A surface that mixes charged side chains with exposed backbone is a demanding place to bind, because polar groups that give up water need new partners in return. The site here, on ComE operon protein 1 from the Terrabacteria group, combines a glutamate-rich helix with loops bearing both positive and negative charges. The binder is an antibody Fv. Every structure and change in binding described here is a computer prediction, not an experimental observation.

Target sequence: MPTLGAAASGAPGAAPTDARIDLNTADQAALETLPRIGPALAERIIAWREENGRFASVDDLLAVPGIGEKLLEGIRDGVRV

Starting Fv: VH: EVQLVESGGGLVQPGKSLKLSCEASGFSISSDSWHWVRQAPGRGLESVAYISLSGSKTKYADAVKGRFTVSRDNAKNLLFLQMNILKSEDTAMYYCARLDGASAYWGQGTMVTVSS VL: DIQMTQSPSSLPASLGDRVTINCQASQDINGNLNWYQQKPGKAPKLLIYYADRLADGVPSRFSGSGSGRDSSFTISSLESEDIGSYYCQQNKNGKRTFGPGTKLEIK

Predicted starting complex, target first:
């Protein structure tokens, strides 16, 4: 069984008080709750971090294909690293 | 209930083939990349194969490159490892695993023994 | 591929000891490193992810740190249930690779 107790993946039992989505632990379903992030973009975000290592800052999302500055500004306040 | 169960191991002769399966239940494999990791008796862990979320990228340990093929069927929630031209040094417990982030998760393993 | 080394290979220790295991990658991994515990006959269990984050359900006596190529794992006060083998694993890029392991034994 995965050890995803209070992870940001939408299982909020003993969840942390920070409501922002952690880009480095979020699963596809959690990422899809973000504005304009559909299944294809969520998959690319996860693929990017698995091929490049964790996001060091929210701005690293610009390296993900399909995420530009306008999309990033729309989600910036809802995400964290 | 969340489970990850490997199957397909057994005793085989050198030069033969074997196909391992890994079945996930209670969650979907489609949102993660997956790994096959082996452990020879009394030895450490060795990652032998990687497959990306879509299945479009694969990577292999040098010792198995050209002989092993990893694949996935997201619709059936299955991972596979095709092992061809088996050698005695391939004898190991084989695990399927998710190795990244807070959600690393391992199956129970399936034993492969290659012996003449 | 990123090669991983790990020291010591074997670590006898007494209950209550502070135990430290070191891991080094062949290149910068920027904290992309997991630590696993493996009990005899069992699959590995995640203890630490991203070098210093404690996995859910893992006791607070376990901790990790890492910078550049170097990472360390510490048990602040050894308990009898902590015997087993410990592995570091990089997840910076490419095929994941493991350190050779450290066998922790109660003397």
């Amino acid at each position: 069984m995965p050890t995803l107790g209070a992870a940001a993946s939408g299982a909020p039992g003993a969840a942390p008080t920070d409501a922002r989505i952690d880009l480095n632990t979020a699963d596809q379903a959690a990422l899809e709750t973000l504005p304009r992030i559909g299944p294809a973009l969520a998959e690319r975000i996860i693929a990017w971090r698995e091929e490049n290592g964790r996001f060091a800052s929210v701005d690293d999302l610009l390296a993900v294909p399909g995420i530009g500055e306008k999309l990033l500004e729309g989600i910036r306040d809802g995400v964290r690293v | 209930e969340v489970q990850l169960v490997e199957s397909g191991g057994g005793l085989v002769q050198p030069g033969k083939s074997l196909k391992l399966s890994c079945e996930a239940s209670g969650f979907s494999i489609s949102s993660d990349s997956w790994h096959w990791v082996r452990q020879a008796p009394g030895r450490g862990l060795e990652s032998v194969a990687y497959i990306s979320l879509s299945g479009s990228k694969t990577k292999y340990a040098d010792a198995v490159k050209g002989r092993f093929t990893v694949s996935r069927d997201n619709a059936k929630n299955l991972l596979f490892l095709q092992m061809n031209i088996l050698k005695s040094e391939d004898t190991a417990m084989y695990y399927c695993a998710r190795l990244d982030g807070a959600s690393a998760y391992w199956g129970q393993g399936t034993m492969v023994t290659v012996s003449s | 591929d990123i090669q991983m080394t790990q020291s010591p290979s074997s670590l006898p220790a007494s209950l209550g000891d502070r135990v430290t295991i070191n891991c080094q990658a062949s290149q910068d991994i920027n904290g992309n490193l997991n630590w696993y515990q493996q009990k005899p006959g069992k699959a590995p269990k995640l203890l630490i992810y991203y070098a210093d984050r404690l996995a859910d359900g893992v006791p607070s006596r376990f901790s990790g740190s890492g910078s550049g190529r170097d990472s360390s794992f510490t048990i602040s006060s050894l308990e009898s249930e902590d015997i087993g083998s410990y592995y570091c694993q990089q997840n910076k890029n490419g095929k994941r690779t493991f350190g050779p392991g450290t066998k922790l034994e109660i003397k």

Numbering runs sequentially along each chain and follows no antibody scheme. Binder residues are marked VH or VL. Each mutant is compared with the parent sequence, meaning the best design so far.

Problem: What does the substitution N30R do in the first CDR loop of VL?

Solution: Predicted affinity is about unchanged, so the parent sequence stays. VL Asn30 only grazes target Arg54, whereas the longer arginine hydrogen-bonds to the backbone of target Asn52. Meanwhile, VH Lys57 replaces VH Lys59 in a salt bridge with target Glu51. A new hydrogen bond evidently need not bring a net gain.

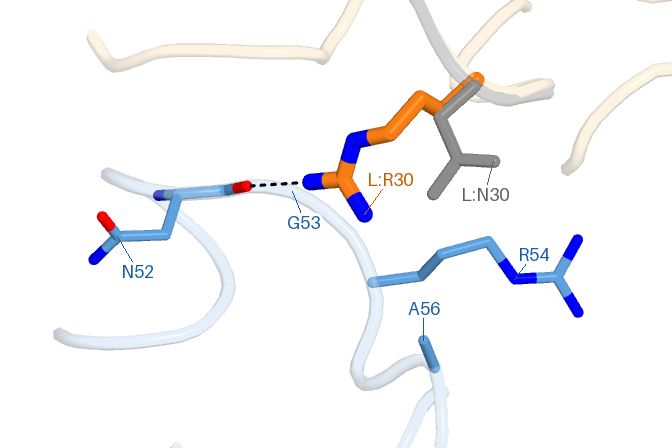
VL N30R near target Asn52, Gly53 and Arg54, with the old side chain gray, the new one orange and target residues blue. Throughout, dashed lines are the polar contacts of just the one model drawn; the text counts only contacts that most of the models share.

Problem: How does VL N30G fare at the same position?

Solution: Predicted affinity falls sharply, and no reliable binding pose emerges. Losing a faint contact with target Arg54 hardly explains this. Since arginine is tolerated here, the flexibility of glycine may be unsettling the loop.

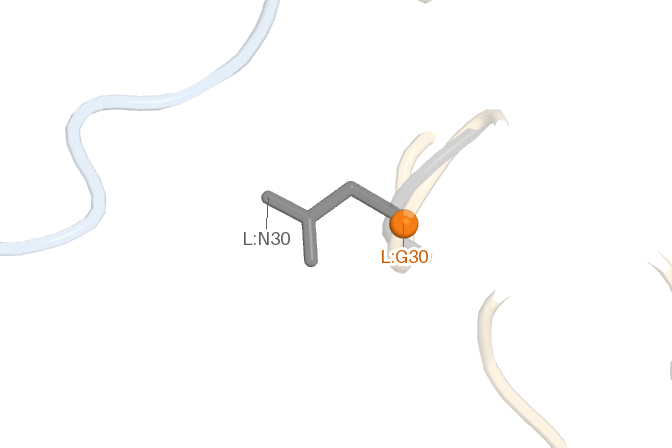
VL N30G overlaid on the parent pose, with no target residue close enough to draw.

Problem: What follows from VH S33E, in CDR-H1?

Solution: There is a large fall in predicted affinity. VH Ser33 hydrogen-bonds to target Glu50, and the mutant has no dependable pose. A small hydroxyl suits a carboxylate partner, while glutamate probably brings both crowding and repulsion.

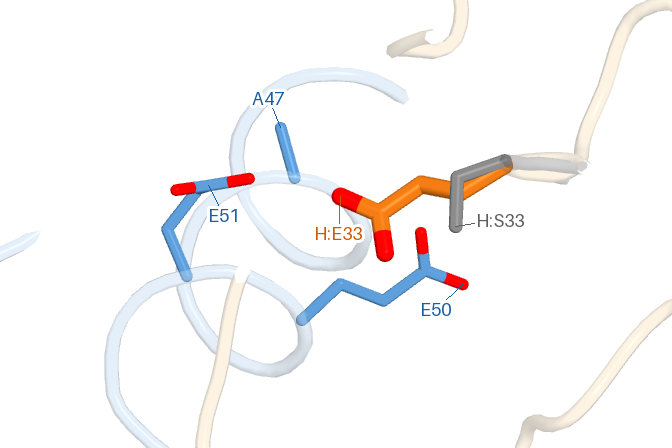
VH S33E overlaid on the parent pose, beside target Ala47, Glu50 and Glu51.

Problem: What is the effect of VL R96N, in CDR-L3?

Solution: Predicted affinity falls, and the placement of the Fv becomes uncertain. VL Arg96 donates a hydrogen bond to the backbone of target Glu50. Asparagine can also donate, but it likely lacks the reach, and it offers no positive charge to this acidic region.

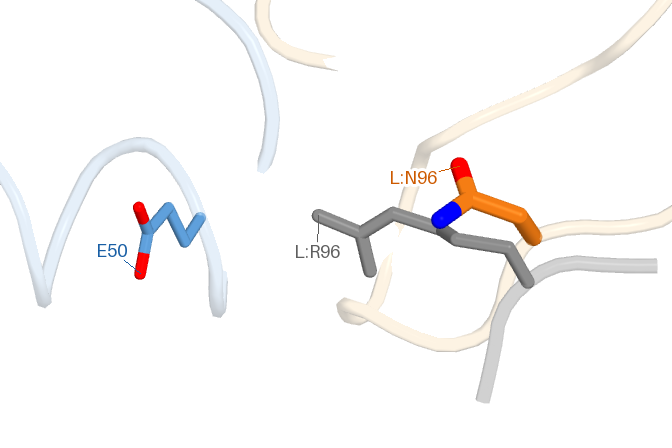
VL R96N with target Glu50.

Problem: What happens when VH K57E in CDR-H2 joins VL Y49F in the framework and VL R96S?

Solution: The combination lowers predicted affinity greatly and yields no trustworthy pose. In the parent, VH Lys57 has no steady contact, VL Tyr49 brushes target Thr25, and VL Arg96 bonds to the target Glu50 backbone. Losing that arginine is again a suspect, as is adding acid near an acidic helix, but the effects cannot be separated.

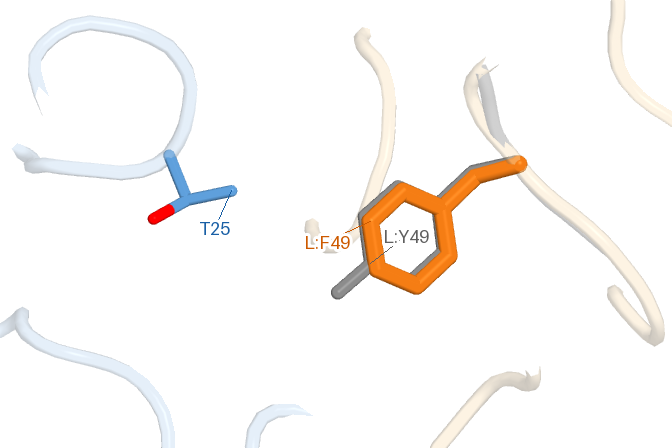
VL Y49F overlaid on the parent pose, next to target Thr25.

Problem: How do VH S31F, S54G and A102E, one in each VH CDR, act together?

Solution: Predicted affinity drops steeply, with no convincing pose. In the parent, VH Ser31 rests against target Gln28, VH Ser54 skims target Glu43, and VH Ala102 lies against target Thr25. Added bulk, a looser loop or a partly buried charge could each be responsible.

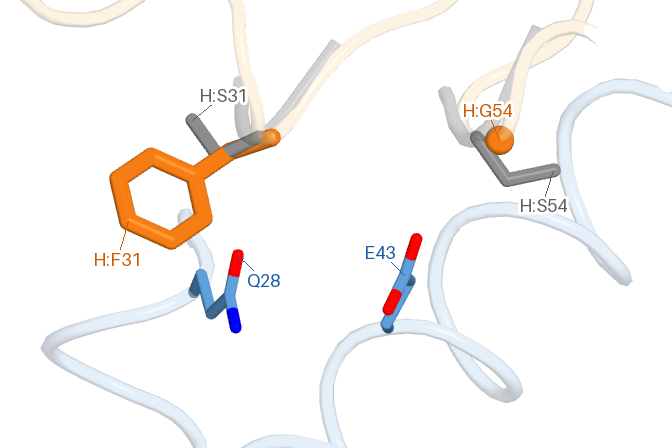
VH S31F and S54G overlaid on the parent pose, with target Gln28 and Glu43.

Problem: What does VL Y50R do in CDR-L2?

Solution: Predicted affinity falls, and the model cannot settle on a pose. VL Tyr50 hydrogen-bonds to the backbone of target Asn24 and lies against both Asn24 and Arg54. Arginine gives up the aromatic ring and would put a positive charge beside target Arg54, which plausibly explains the loss.

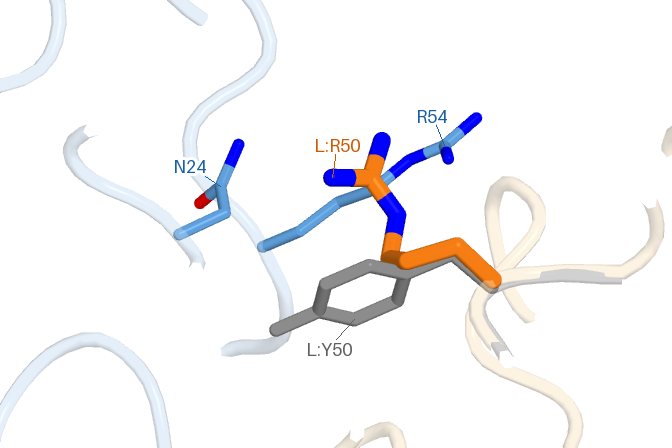
VL Y50R overlaid on the parent pose, with target Asn24 and Arg54.

Problem: How does the CDR-L3 substitution VL N91S compare with the parent sequence?

Solution: Predicted affinity holds roughly level, and the substitution is not kept. Either small polar residue makes only glancing contact with target Gly53. The salt bridge between VH Lys59 and target Glu51 disappears without evident cost, suggesting that it contributes little.

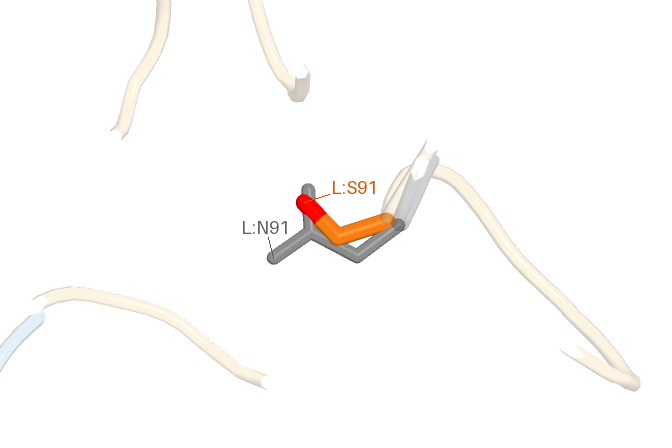
VL N91S, with no target residue near enough to show.

Problem: What comes of combining VH S33H and K57H with VL N91Y?

Solution: A large fall in predicted affinity results, and no pose is credible. The mutant replaces the serine that bonds to target Glu50, a lysine with no steady partner, and the asparagine at the edge of target Gly53. Rings at VH 33 and VL 91 may be too large, though no substitution is isolated.

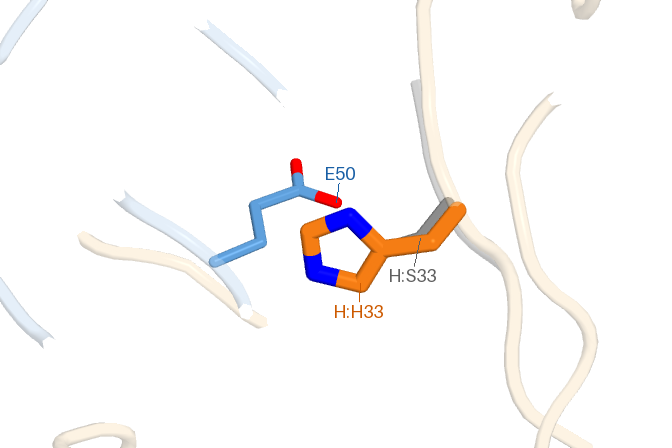
VH S33H overlaid on the parent pose, beside target Glu50.

Problem: How does a mutant with VH L53K in CDR-H2, VL N32H in CDR-L1 and VL D56L in CDR-L2 behave?

Solution: Its predicted affinity falls far below the parent's, and its pose is unresolved. VH Leu53 normally nestles against target Glu43 and Ile46. VL Asn32 fits against target Gly53 and hydrogen-bonds to the Arg54 backbone, while VL Asp56 only brushes target Thr3 and Ala6. Disturbing the leucine's nonpolar contact or the asparagine's close fit seems the likelier cause.

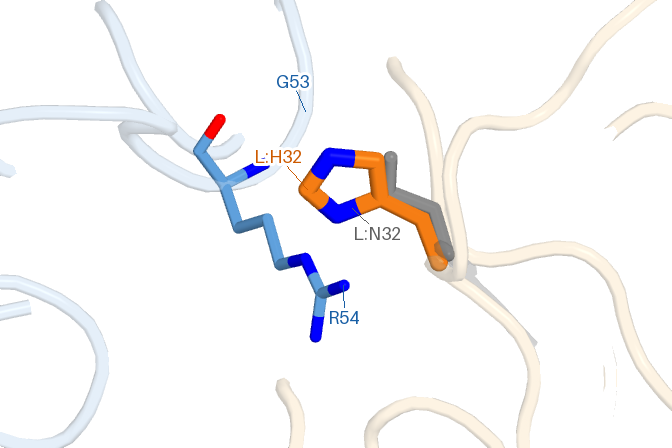
VL N32H overlaid on the parent pose, with target Gly53 and Arg54.

Problem: What does VH S30N change in CDR-H1?

Solution: Predicted affinity scarcely moves, so the parent sequence remains. Serine and asparagine both just skim target Gln28, as might be expected at the rim of the interface.

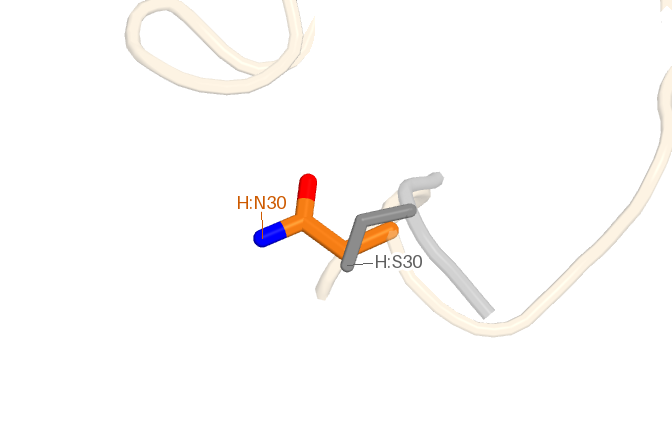
VH S30N, with no target residue within drawing range.

Problem: What happens when VH G101A and A102Y, in CDR-H3, accompany VL N30R?

Solution: Predicted affinity rises greatly, and this mutant becomes the parent sequence. VH Tyr102 lies against target Thr25, as alanine did, but has more surface to offer. VH Ala101, like the glycine, has no steady contact, though it may stiffen the loop. VL Arg30 now hydrogen-bonds to the backbones of target Asn52 and Arg54. The pose also shifts, and VH Tyr50 comes to rest against target Glu51.

Because N30R alone makes little difference, the CDR-H3 substitutions appear necessary for the gain. Their separate shares, and any cooperation with the arginine, are unknown.

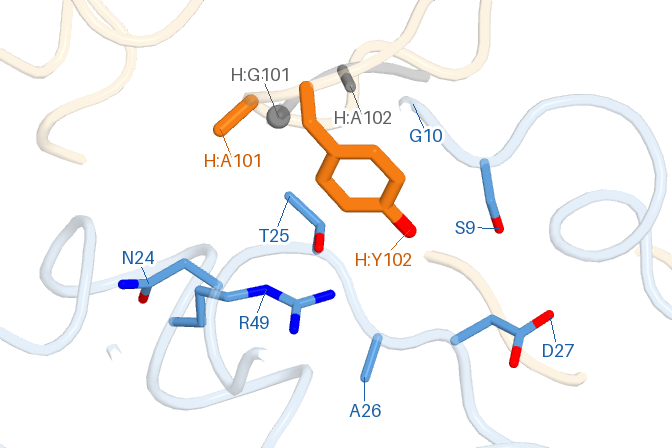
VH A102Y and G101A, with target residues including Asn24, Thr25, Ala26, Asp27 and Arg49.

Problem: What is the effect of VL R53Y, in CDR-L2?

Solution: Predicted affinity falls heavily. VL Arg53 forms a salt bridge with target Asp22, although it also sits near the like charge of target Arg54. Tyrosine loses the bridge and merely grazes Arg54. The attraction apparently matters more than the repulsion in this parent.

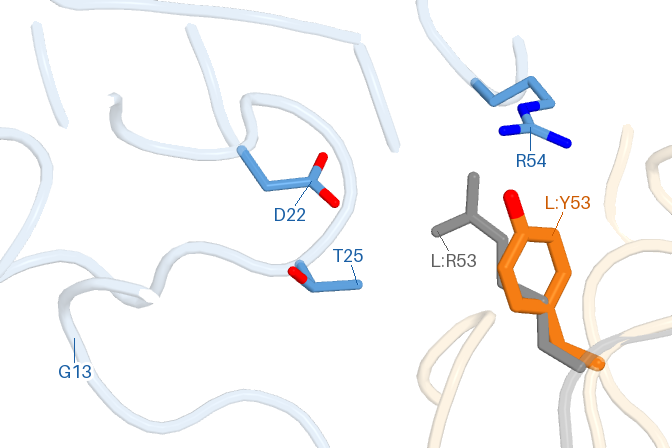
VL R53Y with target Asp22, Thr25 and Arg54.

Problem: How do VH F27Y, Y50H and R98V, spread across the VH CDRs, fare together?

Solution: They lower predicted affinity. VH Tyr50 both touches and hydrogen-bonds to target Glu51, which the shorter histidine hardly reaches. Hydrogen bonds from VH Ser33 to target Glu50 and from VL Arg30 to the target Arg54 backbone also vanish. Y50H is the most direct suspect, but VH 27 and 98, which have no steady target contact before or after, could affect loop shape.

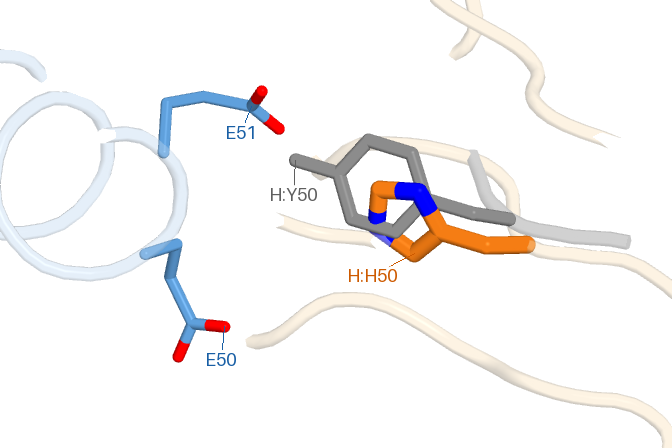
VH Y50H with target Glu50 and Glu51.

Problem: What follows from VH S33N together with the CDR-H3 substitutions R98D and Y105H?

Solution: Predicted affinity falls a long way. VH Asn33 still touches target Glu50 but lacks the serine's hydrogen bond. VH 98 and 105 make no steady target contact in either design, though the charge reversal at 98 could disturb the loop. Every mutant replacing VH Ser33 has fared poorly, which suggests a need for its small hydroxyl, although only S33E is tested alone.

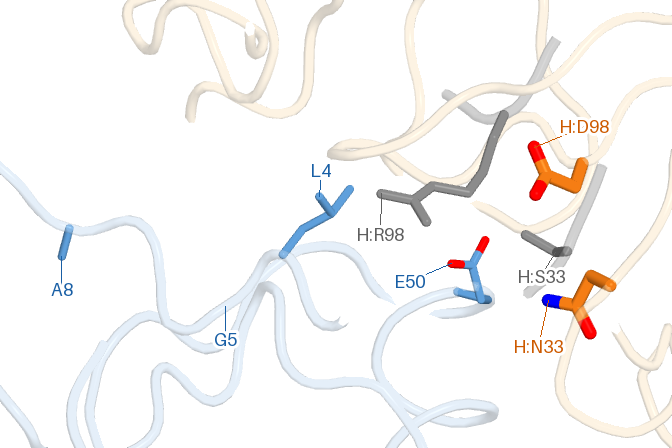
VH S33N and R98D, with target Leu4, Gly5, Ala8 and Glu50.

Problem: What does VH D100N do in CDR-H3?

Solution: Predicted affinity rises, and the substitution joins the parent sequence. VH Asp100 holds a negative charge close to target Glu50. Asparagine is similar in size but neutral, and makes only slight contact with Glu50, so the gain most likely comes from relieving repulsion.

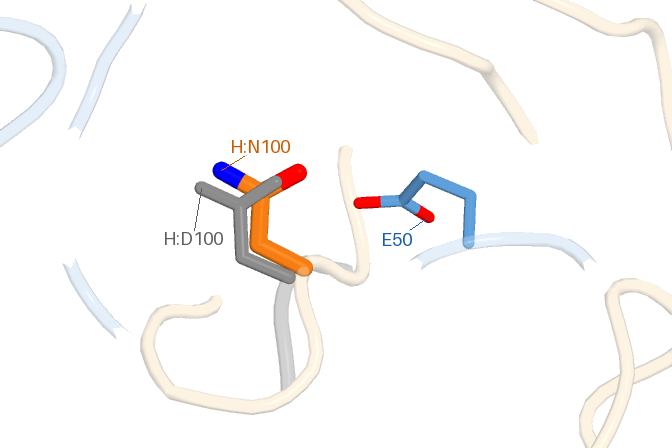
VH D100N beside target Glu50.

Problem: What is the result of VH Y105S, at the end of CDR-H3?

Solution: Predicted affinity stays about the same, and the tyrosine is retained. Neither side chain has a steady target contact, so the ring seems to add little here.

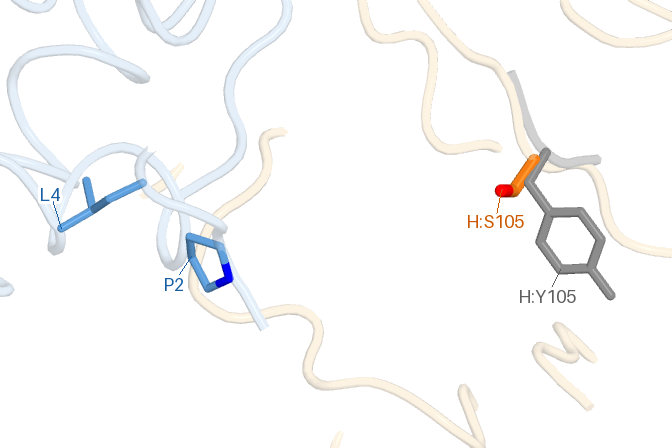
VH Y105S with target Pro2 and Leu4.

The best design overall carries VH D100N, G101A and A102Y with VL N30R. Its predicted affinity is far above that of the starting Fv, and its modelled interface is moderately confident.

Final Fv: VH: EVQLVESGGGLVQPGKSLKLSCEASGFSISSDSWHWVRQAPGRGLESVAYISLSGSKTKYADAVKGRFTVSRDNAKNLLFLQMNILKSEDTAMYYCARLNAYSAYWGQGTMVTVSS VL: DIQMTQSPSSLPASLGDRVTINCQASQDIRGNLNWYQQKPGKAPKLLIYYADRLADGVPSRFSGSGSGRDSSFTISSLESEDIGSYYCQQNKNGKRTFGPGTKLEIK

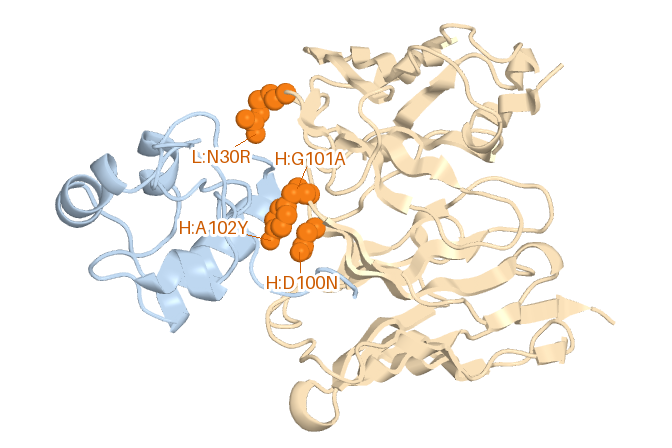
The final complex, with the target pale blue, the binder pale orange and side chains that differ from the start as orange spheres.

Around the target's acidic helix, the predictions favor hydrogen-bond donors and no opposing acid. Target Glu50 takes a small hydroxyl from VH Ser33 and a long, positive side chain from VL Arg96, which in the final model both bonds to its backbone and forms a salt bridge. Nearby, VH 100 does better as a neutral amide. Target Glu51 pairs with VH Tyr50, while its salt bridge with VH Lys59 seems dispensable. VH Leu53 supplies nonpolar contact with target Ile46.

Along the target's loops, the predictions favor backbone recognition and aromatic contact. VL Arg30, Asn32 and Lys92 hydrogen-bond to the backbone from target Asn52 to Arg54, with VL Lys92 using its own main chain. VL Tyr50 covers target Asn24 and Arg54. VH Tyr102 meets target Thr25, although it is tested only alongside VH Ala101 and VL Arg30. Arginine is preferred to tyrosine at VL 53, even though its bridge to target Asp22 is absent from the final model.

The predictions argue against negative charge near target Glu50, larger side chains at VH 33, shorter ones at VL 96, arginine at VL 50 and glycine at VL 30.